# Changing a nanobody one residue at a time against an ASC-1-like (ASCH) protein

The target is an ASC-1-like (ASCH) protein from Actinomycetes, possibly one domain of it.

Target sequence: MNLYRRYFDLVAAGRKTVEVRVQYPSLRDLAAGRYLRFACGQDECLVRVVRVARYTSFEEMLDAEGPARVDPDASREEQLSSIRGIYGPEKEALGVLAIEIERVAA

Starting nanobody, 116 residues, numbered sequentially along the chain: QVQLQESGGGLVQPGGSLRLSCAASGDIDSLFIMGWYRQSPGKQRELVATIIRDGIAIHVYSVKGRFTISRENAKNAWYLQMNSLKPEDTGVYYCHAQDYSRRESWGQGTQVTVSS

Folding the sequences together gives this model.
């Protein structure tokens, strides 16, 4: 899965423990115990899925998961605006996934 | 493909100000996230500030209130206004951009030195 540099660096440092996606059909079967490879440019890191939670909106998701787990360097409002900038309103209507992750040691 | 060029670095006394500029050329309409990173001697490159296409800016805590990222409406340049500079702000500052496909581009870096 490709990440924007900001989020990739936070995952790679172990500071971001929740990844946010919309409920695309391709993510329907994502579950705890799966491995994901995140990429940005030439950099990659491997994570294991610990938990998958579903929400109806990004606001509900941030309030339930805690903004610091998604992005420790941004306020809730900064995160909400950024996430909505990435997906737009039509994608939010698909529903939201919160994917709890842990780094796999190299 | 997007090419990035920084300018505005230099030597400044503590408490001083600098304004860094990043000029973008190429497929600039595809850009979504733009930002500034810095690398101090012996340290890893770190985020300073980002701005998304809709104008939301995020500044890391150590520079909040002192640095401001901004973008022109024409979308081909963004800036880092650095006020109240401290010796710990010394480093090479890189502009950075990613398009909607998350392909990233880096500038060459510009040196900022804060010393009395």
């Amino acid at each position: 899965m490709n990440l924007y540099r900001r989020y990739f660096d936070l995952v790679a440092a172990g500071r971001k423990t929740v990844e946010v996606r919309v409920q695309y059909p391709s993510l329907r079967d994502l579950a705890a115990g799966r491995y994901l490879r995140f990429a940005c440019g030439q950099d990659e890191c491997l994570v294991r899925v610990v938990r998958v939670a579903r929400y109806t909106s990004f606001e509900e998701m941030l309030d339930a998961e805690g903004p610091a787990r998604v992005d420790p360097d941004a306020s809730r409002e900064e995160q909400l605006s950024s996430i909505r900038g990435i997906y737009g309103p039509e994608k939010e209507a698909l529903g939201v996934l919160a994917i709890e992750i842990e780094r796999v040691a190299a | 493909q997007v090419q990035l060029q920084e300018s505005g670095g230099g030597l400044v006394q503590p408490g001083g100000s600098l304004r860094l500029s990043c000029a973008a050329s190429g497929d600039i309409d595809s850009l979504f996230i733009m930002g500034w990173y810095r690398q101090s001697p012996g340290k890893q490159r770190e985020l300073v500030a980002t701005i998304i296409r809709d104008g939301i800016a995020i500044h890391v805590y150590s520079v909040k209130g002192r640095f401001t990222i901004s973008r022109e409406n024409a979308k081909n340049a963004w800036y880092l206004q650095m006020n109240s500079l401290k010796p710990e702000d010394t480093g090479v500052y890189y502009c950075h951009a990613q398009d909607y496909s998350r392909r990233e581009s880096w500038g060459q870096g510009t040196q900022v030195t804060v010393s009395s």

Every structure and every verdict on binding below was computed by structure prediction; none of it was measured in a lab.

## I33->K

The first change was in CDR1 of the binder, where I33 packed against Y4 of the target. It replaced a greasy, branched side chain with a long, positively charged one.

The variant is predicted to bind worse than the starting design, which remained the incumbent. The model did not settle on an arrangement it trusted, so there are no new contacts to read. A likely reason is that a charged lysine is a poor partner for the ring of Y4, especially with the target's R5 and R6 adding positive charge nearby.

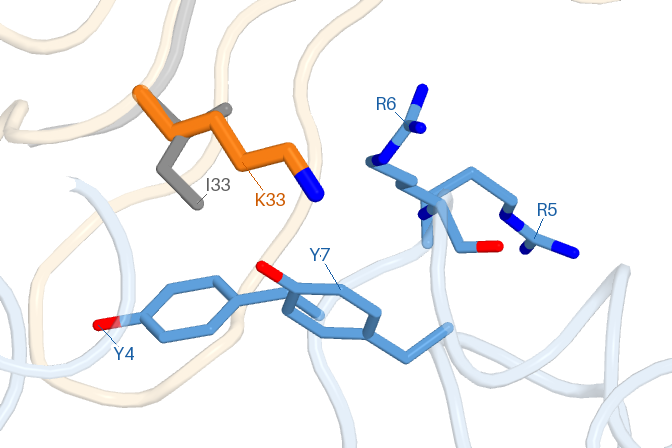
I33->K in CDR1, with the variant laid onto the earlier design's pose and the target's Y4, R5, R6 and Y7 shown; the old side chain is gray, the new one orange and the target's residues blue. In every panel, a dashed line is a polar contact in that particular model; the text counts only contacts that most of the models share.

## E104->V

E104 sits in CDR3, and in the incumbent it formed a salt bridge with the target's R5. The change put valine there, which is smaller, uncharged and hydrophobic.

This one is also predicted to bind worse, and the incumbent stayed. Again the prediction gave no reliable placement for the new residue. The simplest inference is that valine, having no charge, could not replace the salt bridge to R5.

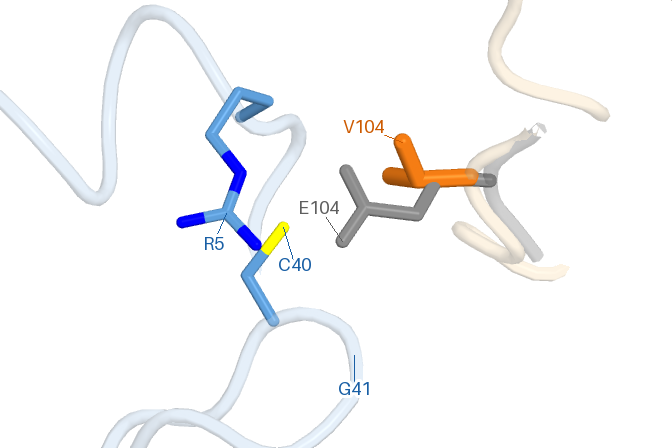
E104->V in CDR3, with the variant laid onto the earlier design's pose, near the target's R5, C40 and G41.

## Q98->M

Q98, another CDR3 residue, packed on the target's Y4 and R5, and its side chain also hydrogen-bonded to the backbone of R5. Methionine is similar in length but has no amide group.

The variant is predicted to bind worse, so nothing was carried forward. No dependable pose came out of the model. Methionine could in principle have kept the packing, but it cannot make the glutamine's hydrogen bond, and that loss probably mattered.

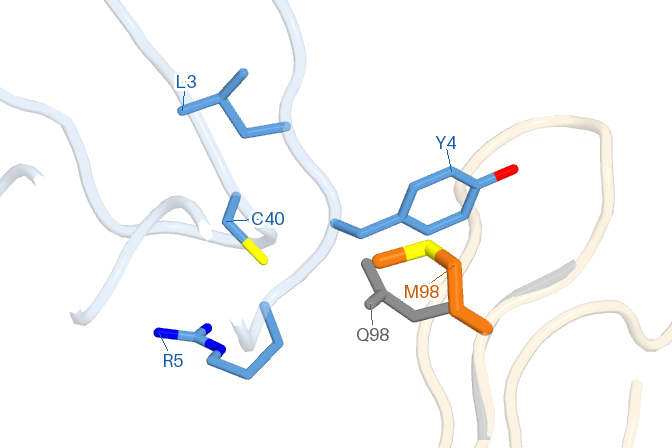
Q98->M in CDR3, with the variant laid onto the earlier design's pose, near the target's L3, Y4, R5 and C40.

## D54->Y

D54 is in CDR2, at the edge of the interface, where it made only slight contact with the target's G85. The change traded a small acidic side chain for a large aromatic one.

It is predicted to bind about as well as the incumbent, which was kept. Y54 did pack on G85, and elsewhere the binder's R102 picked up a hydrogen bond to the backbone of the target's N2. Neither addition moved the prediction, perhaps because a glycine, with no side chain, offers a tyrosine little to hold.

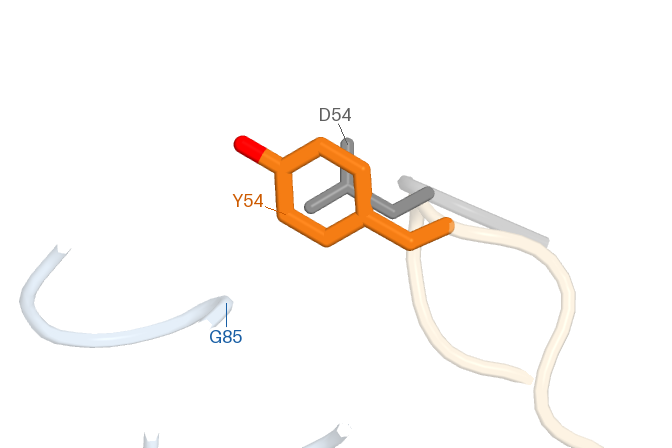
D54->Y in CDR2, beside the target's G85.

## R102->K

R102, in CDR3, packed on N2, L3 and Y4 of the target, and it lay close to another positive charge, the target's R21. Lysine keeps the positive charge on a slimmer side chain.

This variant is predicted to bind better, and it became the new incumbent. K102 packed on the same three residues, N2, L3 and Y4, but the close approach to R21 no longer appeared. Relief from that like-charge clash is a plausible source of the gain.

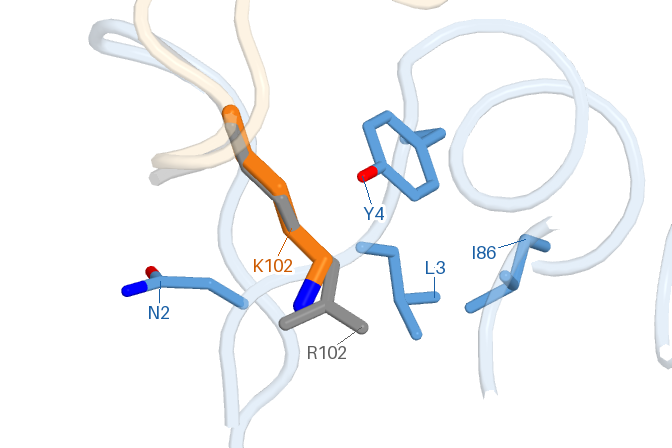
R102->K in CDR3, near the target's N2, L3, Y4 and I86.

## Y100->G

With K102 in place, the next change was at Y100 in CDR3. Despite its size, this tyrosine made only marginal contact with the target's Y4. Glycine removed the side chain altogether.

The predicted binding was essentially unchanged, and the incumbent stayed. G100 had the same faint contact with Y4, while F32 in CDR1 no longer packed on the target's G85. A side chain that was doing so little at the interface could apparently be removed at little cost.

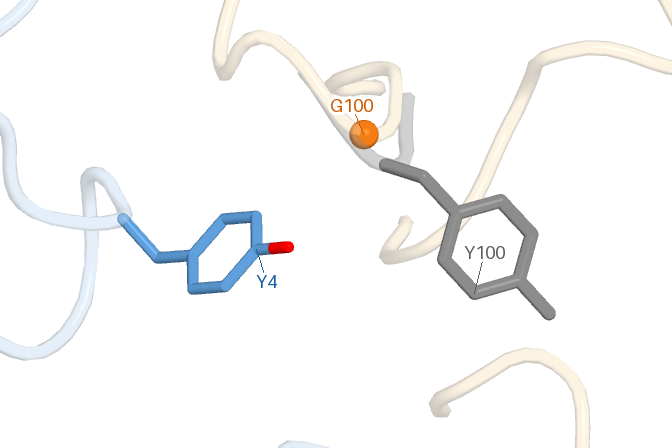
Y100->G in CDR3, near the target's Y4.

## H96->W

H96 lies at the start of CDR3 and packed on the target's R5. Tryptophan is also aromatic, but considerably bulkier.

The variant is predicted to bind far worse, and the incumbent was kept. The model offered no trustworthy pose, so the contacts cannot say why. One possibility is that there was no room here for the larger ring system.

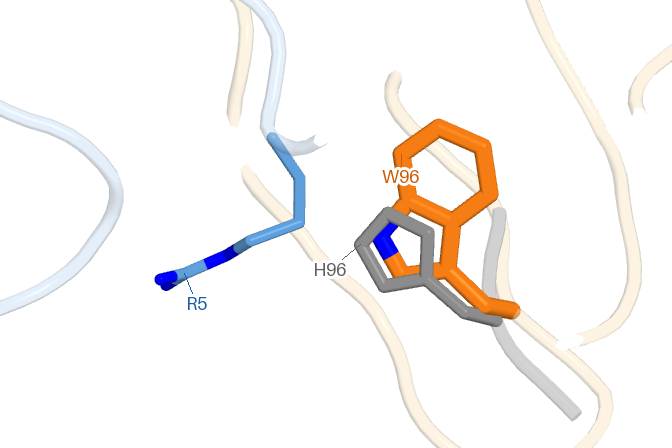
H96->W in CDR3, near the target's R5.

## I58->M

I58, in CDR2, packed on R6, A74 and E78 of the target. Methionine swapped a branched hydrophobic side chain for a straighter, more flexible one.

This step ended level: the variant is predicted to bind about as well as the incumbent, which stayed. M58 kept R6 and E78 but exchanged A74 for S82, and F32 again lost its packing on G85. One hydrophobic side chain seems to have stood in for another, with small gains and losses roughly cancelling.

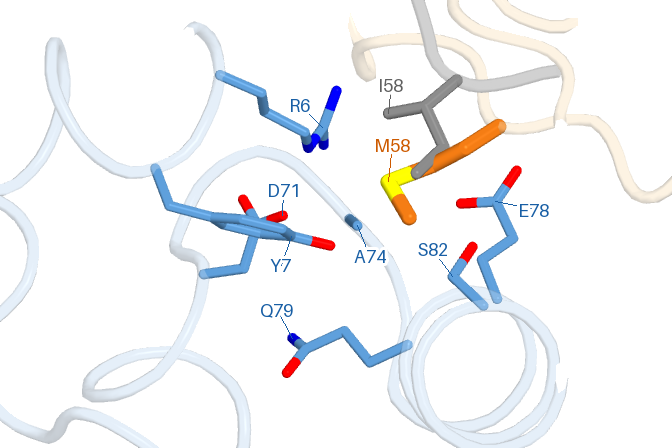
I58->M in CDR2, near the target's R6, A74, E78 and S82.

## E104->D

The next change returned to E104, which in the current incumbent made its salt bridge with the target's R5 and also packed on C40. Aspartate carries the same negative charge on a side chain one carbon shorter.

It is predicted to bind far worse, so the glutamate stayed. No confident placement emerged for D104. Charge alone was evidently not enough in the model, and the likely culprit is the shorter reach.

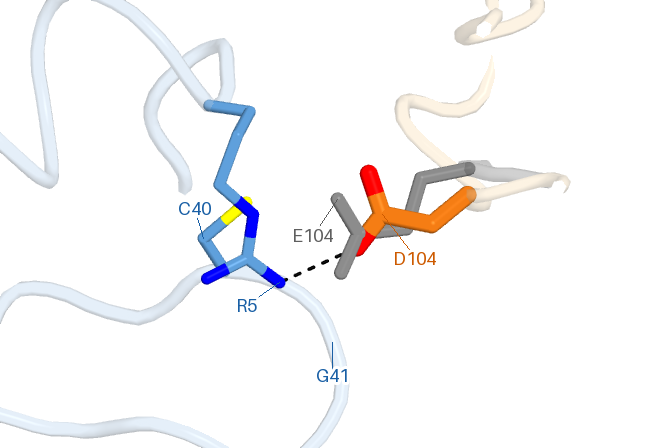
E104->D in CDR3, near the target's R5, C40 and G41.

## E104->Y

At the same position, tyrosine was tried in place of the glutamate that paired with R5 and packed on C40. It is larger, aromatic and uncharged.

The variant is predicted to bind far worse, and the incumbent was unchanged. Here too the model could not fix a believable pose. Tyrosine can pack and can hydrogen-bond, but it does not bring the negative charge that glutamate offered R5, which is probably why it failed.

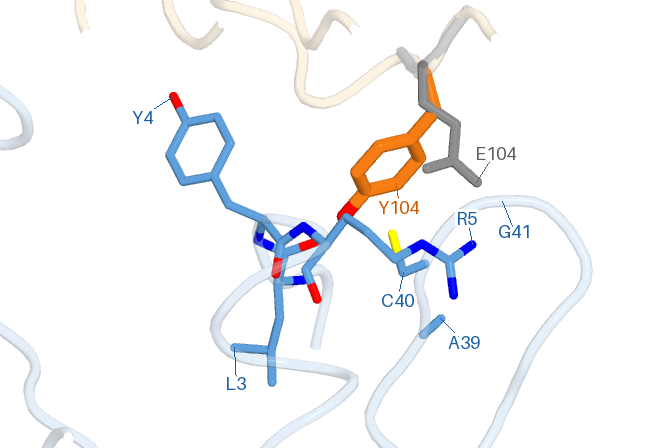
E104->Y in CDR3, with the variant laid onto the earlier design's pose, near the target's R5, C40 and G41.

## I33->M

This change went back to CDR1, where I33 packed on the target's Y4. Methionine is uncharged like isoleucine, but longer and unbranched.

It is predicted to bind far better, and it was carried forward alongside K102. The listed contact was the same as before, with M33 packing on Y4, so the contacts do not account for the size of the improvement. A flexible, hydrophobic side chain may simply suit the tyrosine ring better, which would also fit the poor result with lysine.

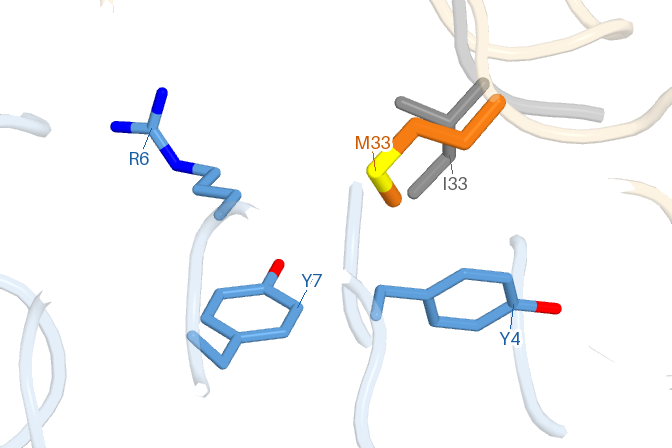
I33->M in CDR1, near the target's Y4, R6 and Y7.

## K102->N

K102 packed on N2, L3 and Y4 of the target. Asparagine is polar too, but shorter and without charge.

The variant is predicted to bind far worse, and K102 stayed. N102 held on to N2 and Y4 but lost L3, and T50 in CDR2 stopped packing on the target's R6. The shorter side chain probably covered less of this segment, though the missing charge may also have played a part.

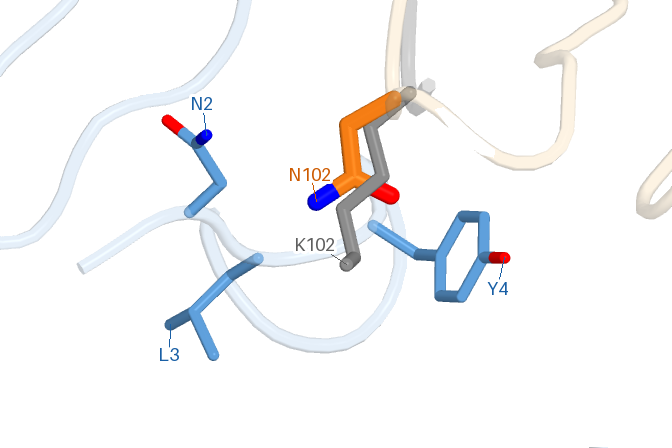
K102->N in CDR3, near the target's N2, L3 and Y4.

## D99->K

D99 is a CDR3 residue that had only a glancing contact with the target's Y4. Lysine reversed its charge and lengthened the side chain.

Predicted binding came out about even, and the incumbent was retained. K99 had the same marginal contact with Y4 as the aspartate. Even a full charge reversal seems to count for little where a residue hardly meets the target.

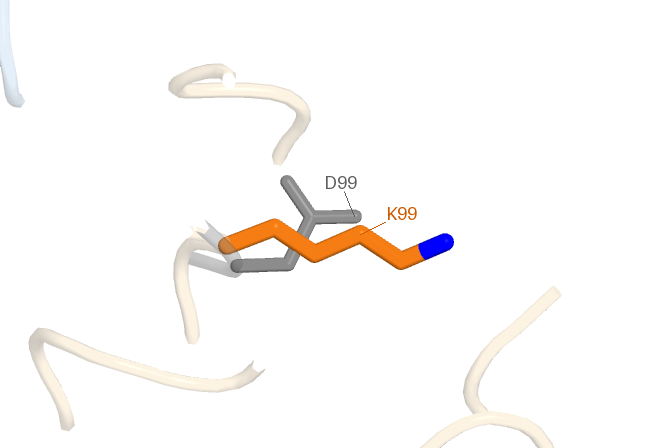
D99->K in CDR3, where no target residue is close enough to be drawn.

## K102->G

Glycine was then tried at position 102, removing the whole side chain that had packed on the target's N2, L3 and Y4.

It is predicted to bind far worse, and the lysine was kept. G102 only grazed Y4, and although E104 now packed on R5, that did not make up the difference. The loss of side-chain packing is the likely explanation.

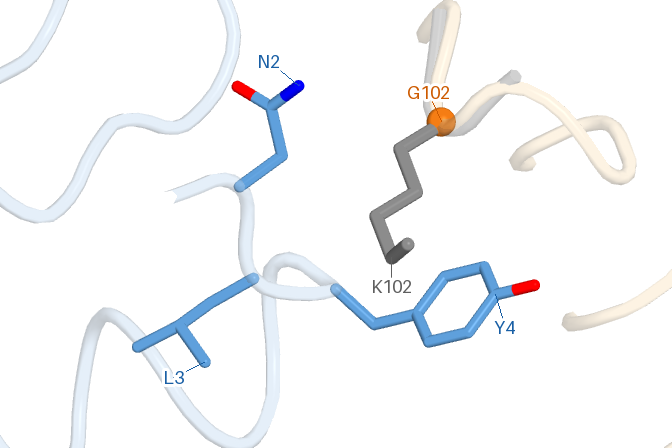
K102->G in CDR3, near the target's N2, L3 and Y4.

## I56->R

I56, in CDR2, packed on the target's S81. Arginine replaced this hydrophobic side chain with a long, charged one that can form hydrogen bonds.

The variant is predicted to bind better, and it became the incumbent, joining K102 and M33. R56 packed on S81 and G85, and its side chain hydrogen-bonded to the backbone of S81. Around it, M33 gained packing on R6, I52 on G85 and I58 on S82, while K64 lost its salt bridge with E78. A polar side chain probably suited this serine better than isoleucine did.

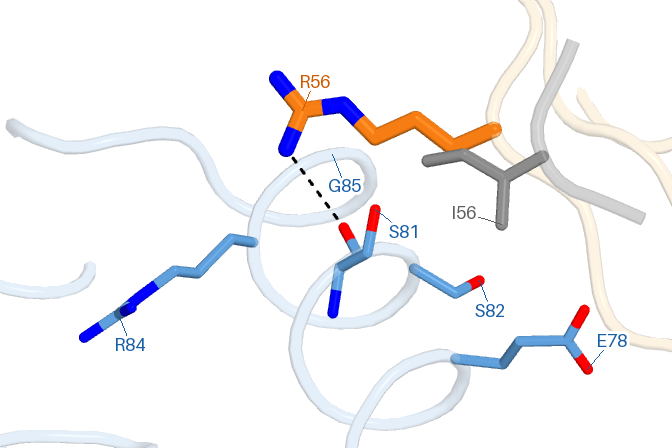
I56->R in CDR2, near the target's E78, S81, S82 and G85.

## K102->W

Position 102 was changed once more, this time from the lysine packing on N2, L3 and Y4 to tryptophan, which is large, aromatic and uncharged.

The result is predicted to be far worse binding, so K102 remained. The model gave no pose worth interpreting. Bulk was no substitute for lysine here, perhaps because the wide ring system did not fit.

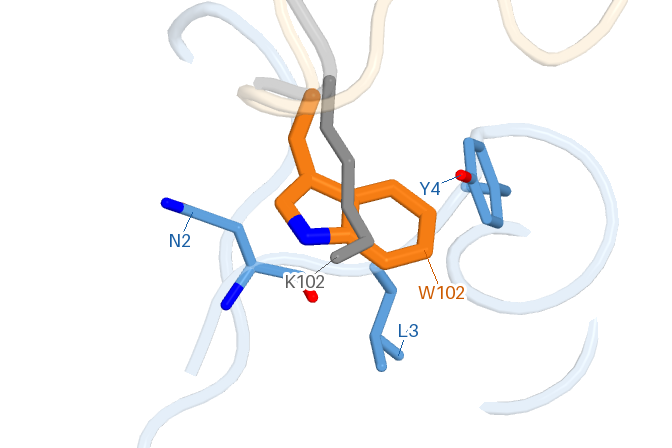
K102->W in CDR3, with the variant laid onto the earlier design's pose, near the target's N2, L3 and Y4.

## I58->H

In the current incumbent, I58 packed on R6, A74, E78 and S82 of the target. Histidine is a more polar, aromatic replacement.

It is predicted to bind about as well, and the incumbent stayed. H58 kept R6 and A74 only. K64 regained its salt bridge with E78 and E104 packed on G41, but M33 lost R6, R56 lost its packing on S81, and the backbone of H59 lost its hydrogen bond to E78. These shifts may have balanced out, though the contacts do not prove it.

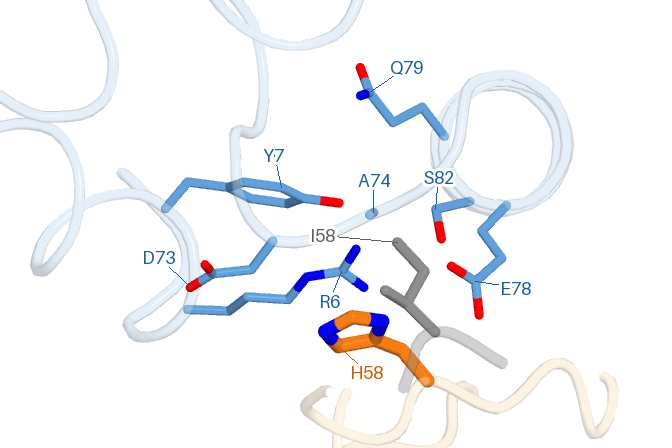
I58->H in CDR2, near the target's R6, A74, E78 and S82.

## H59->R

H59, next door in CDR2, hydrogen-bonded to the target's E78 through both its backbone and its side chain. Arginine is longer and carries a firm positive charge.

The variant is predicted to bind far worse, and H59 was kept. R59 formed a salt bridge with D71 and packed on S82, but it sat close to the like charge of R6. E104 gained packing on C40, while M33 lost R6 and T50 lost both its hydrogen bond to R6 and its packing there. The repulsion from R6, along with the lost bonds to E78, probably outweighed the new salt bridge.

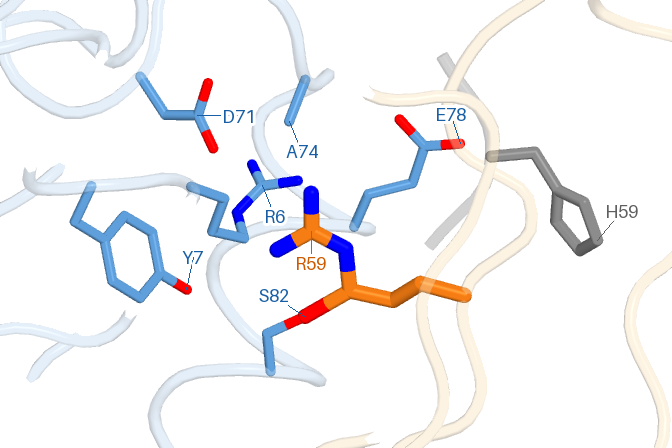
H59->R in CDR2, with the old binder laid onto the new pose, near the target's R6, D71, E78 and S82.

## The final design

The best design carried three changes from the start, R102->K, I33->M and I56->R, and is predicted to bind far better than the starting nanobody.

Final sequence: QVQLQESGGGLVQPGGSLRLSCAASGDIDSLFMMGWYRQSPGKQRELVATIIRDGRAIHVYSVKGRFTISRENAKNAWYLQMNSLKPEDTGVYYCHAQDYSKRESWGQGTQVTVSS

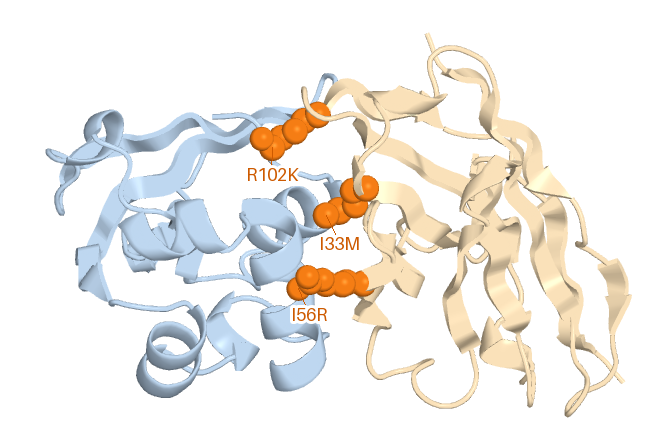
The whole final complex, with the target in pale blue, the binder in pale orange and the side chains that differ from the start as orange spheres.

## What this target wants from a binder

The predictions favor a binder that grips the target's N-terminal stretch, N2 to R6, and adds support along the segment from D73 to I86.

R5 wants a negative charge at binder position 104, delivered at glutamate's length: valine, aspartate and tyrosine all fared worse. Q98 adds a hydrogen bond to the backbone of R5, and methionine was a poor replacement. H96 also packs on R5, where tryptophan is best avoided.

Y4 favors a flexible, uncharged hydrophobic side chain at position 33. Methionine was preferred to isoleucine, and lysine did badly. At position 102, which covers N2, L3 and Y4, the predictions favor lysine: arginine was somewhat less good, and asparagine, glycine and tryptophan were all far worse.

In CDR2, arginine at position 56 suits S81 and G85, and H59 is worth keeping for its bonds to E78. Another positive charge beside R6 looks risky. Position 58 is more forgiving, since isoleucine, methionine and histidine came out about level. Positions 54, 99 and 100 tolerated the single change tried at each, so they seem to offer freedom rather than binding strength.

Other contacts in the final model, such as T50 with R6 and Y61 with D73, A74 and S75, were never tested by changing those residues, so their importance remains open.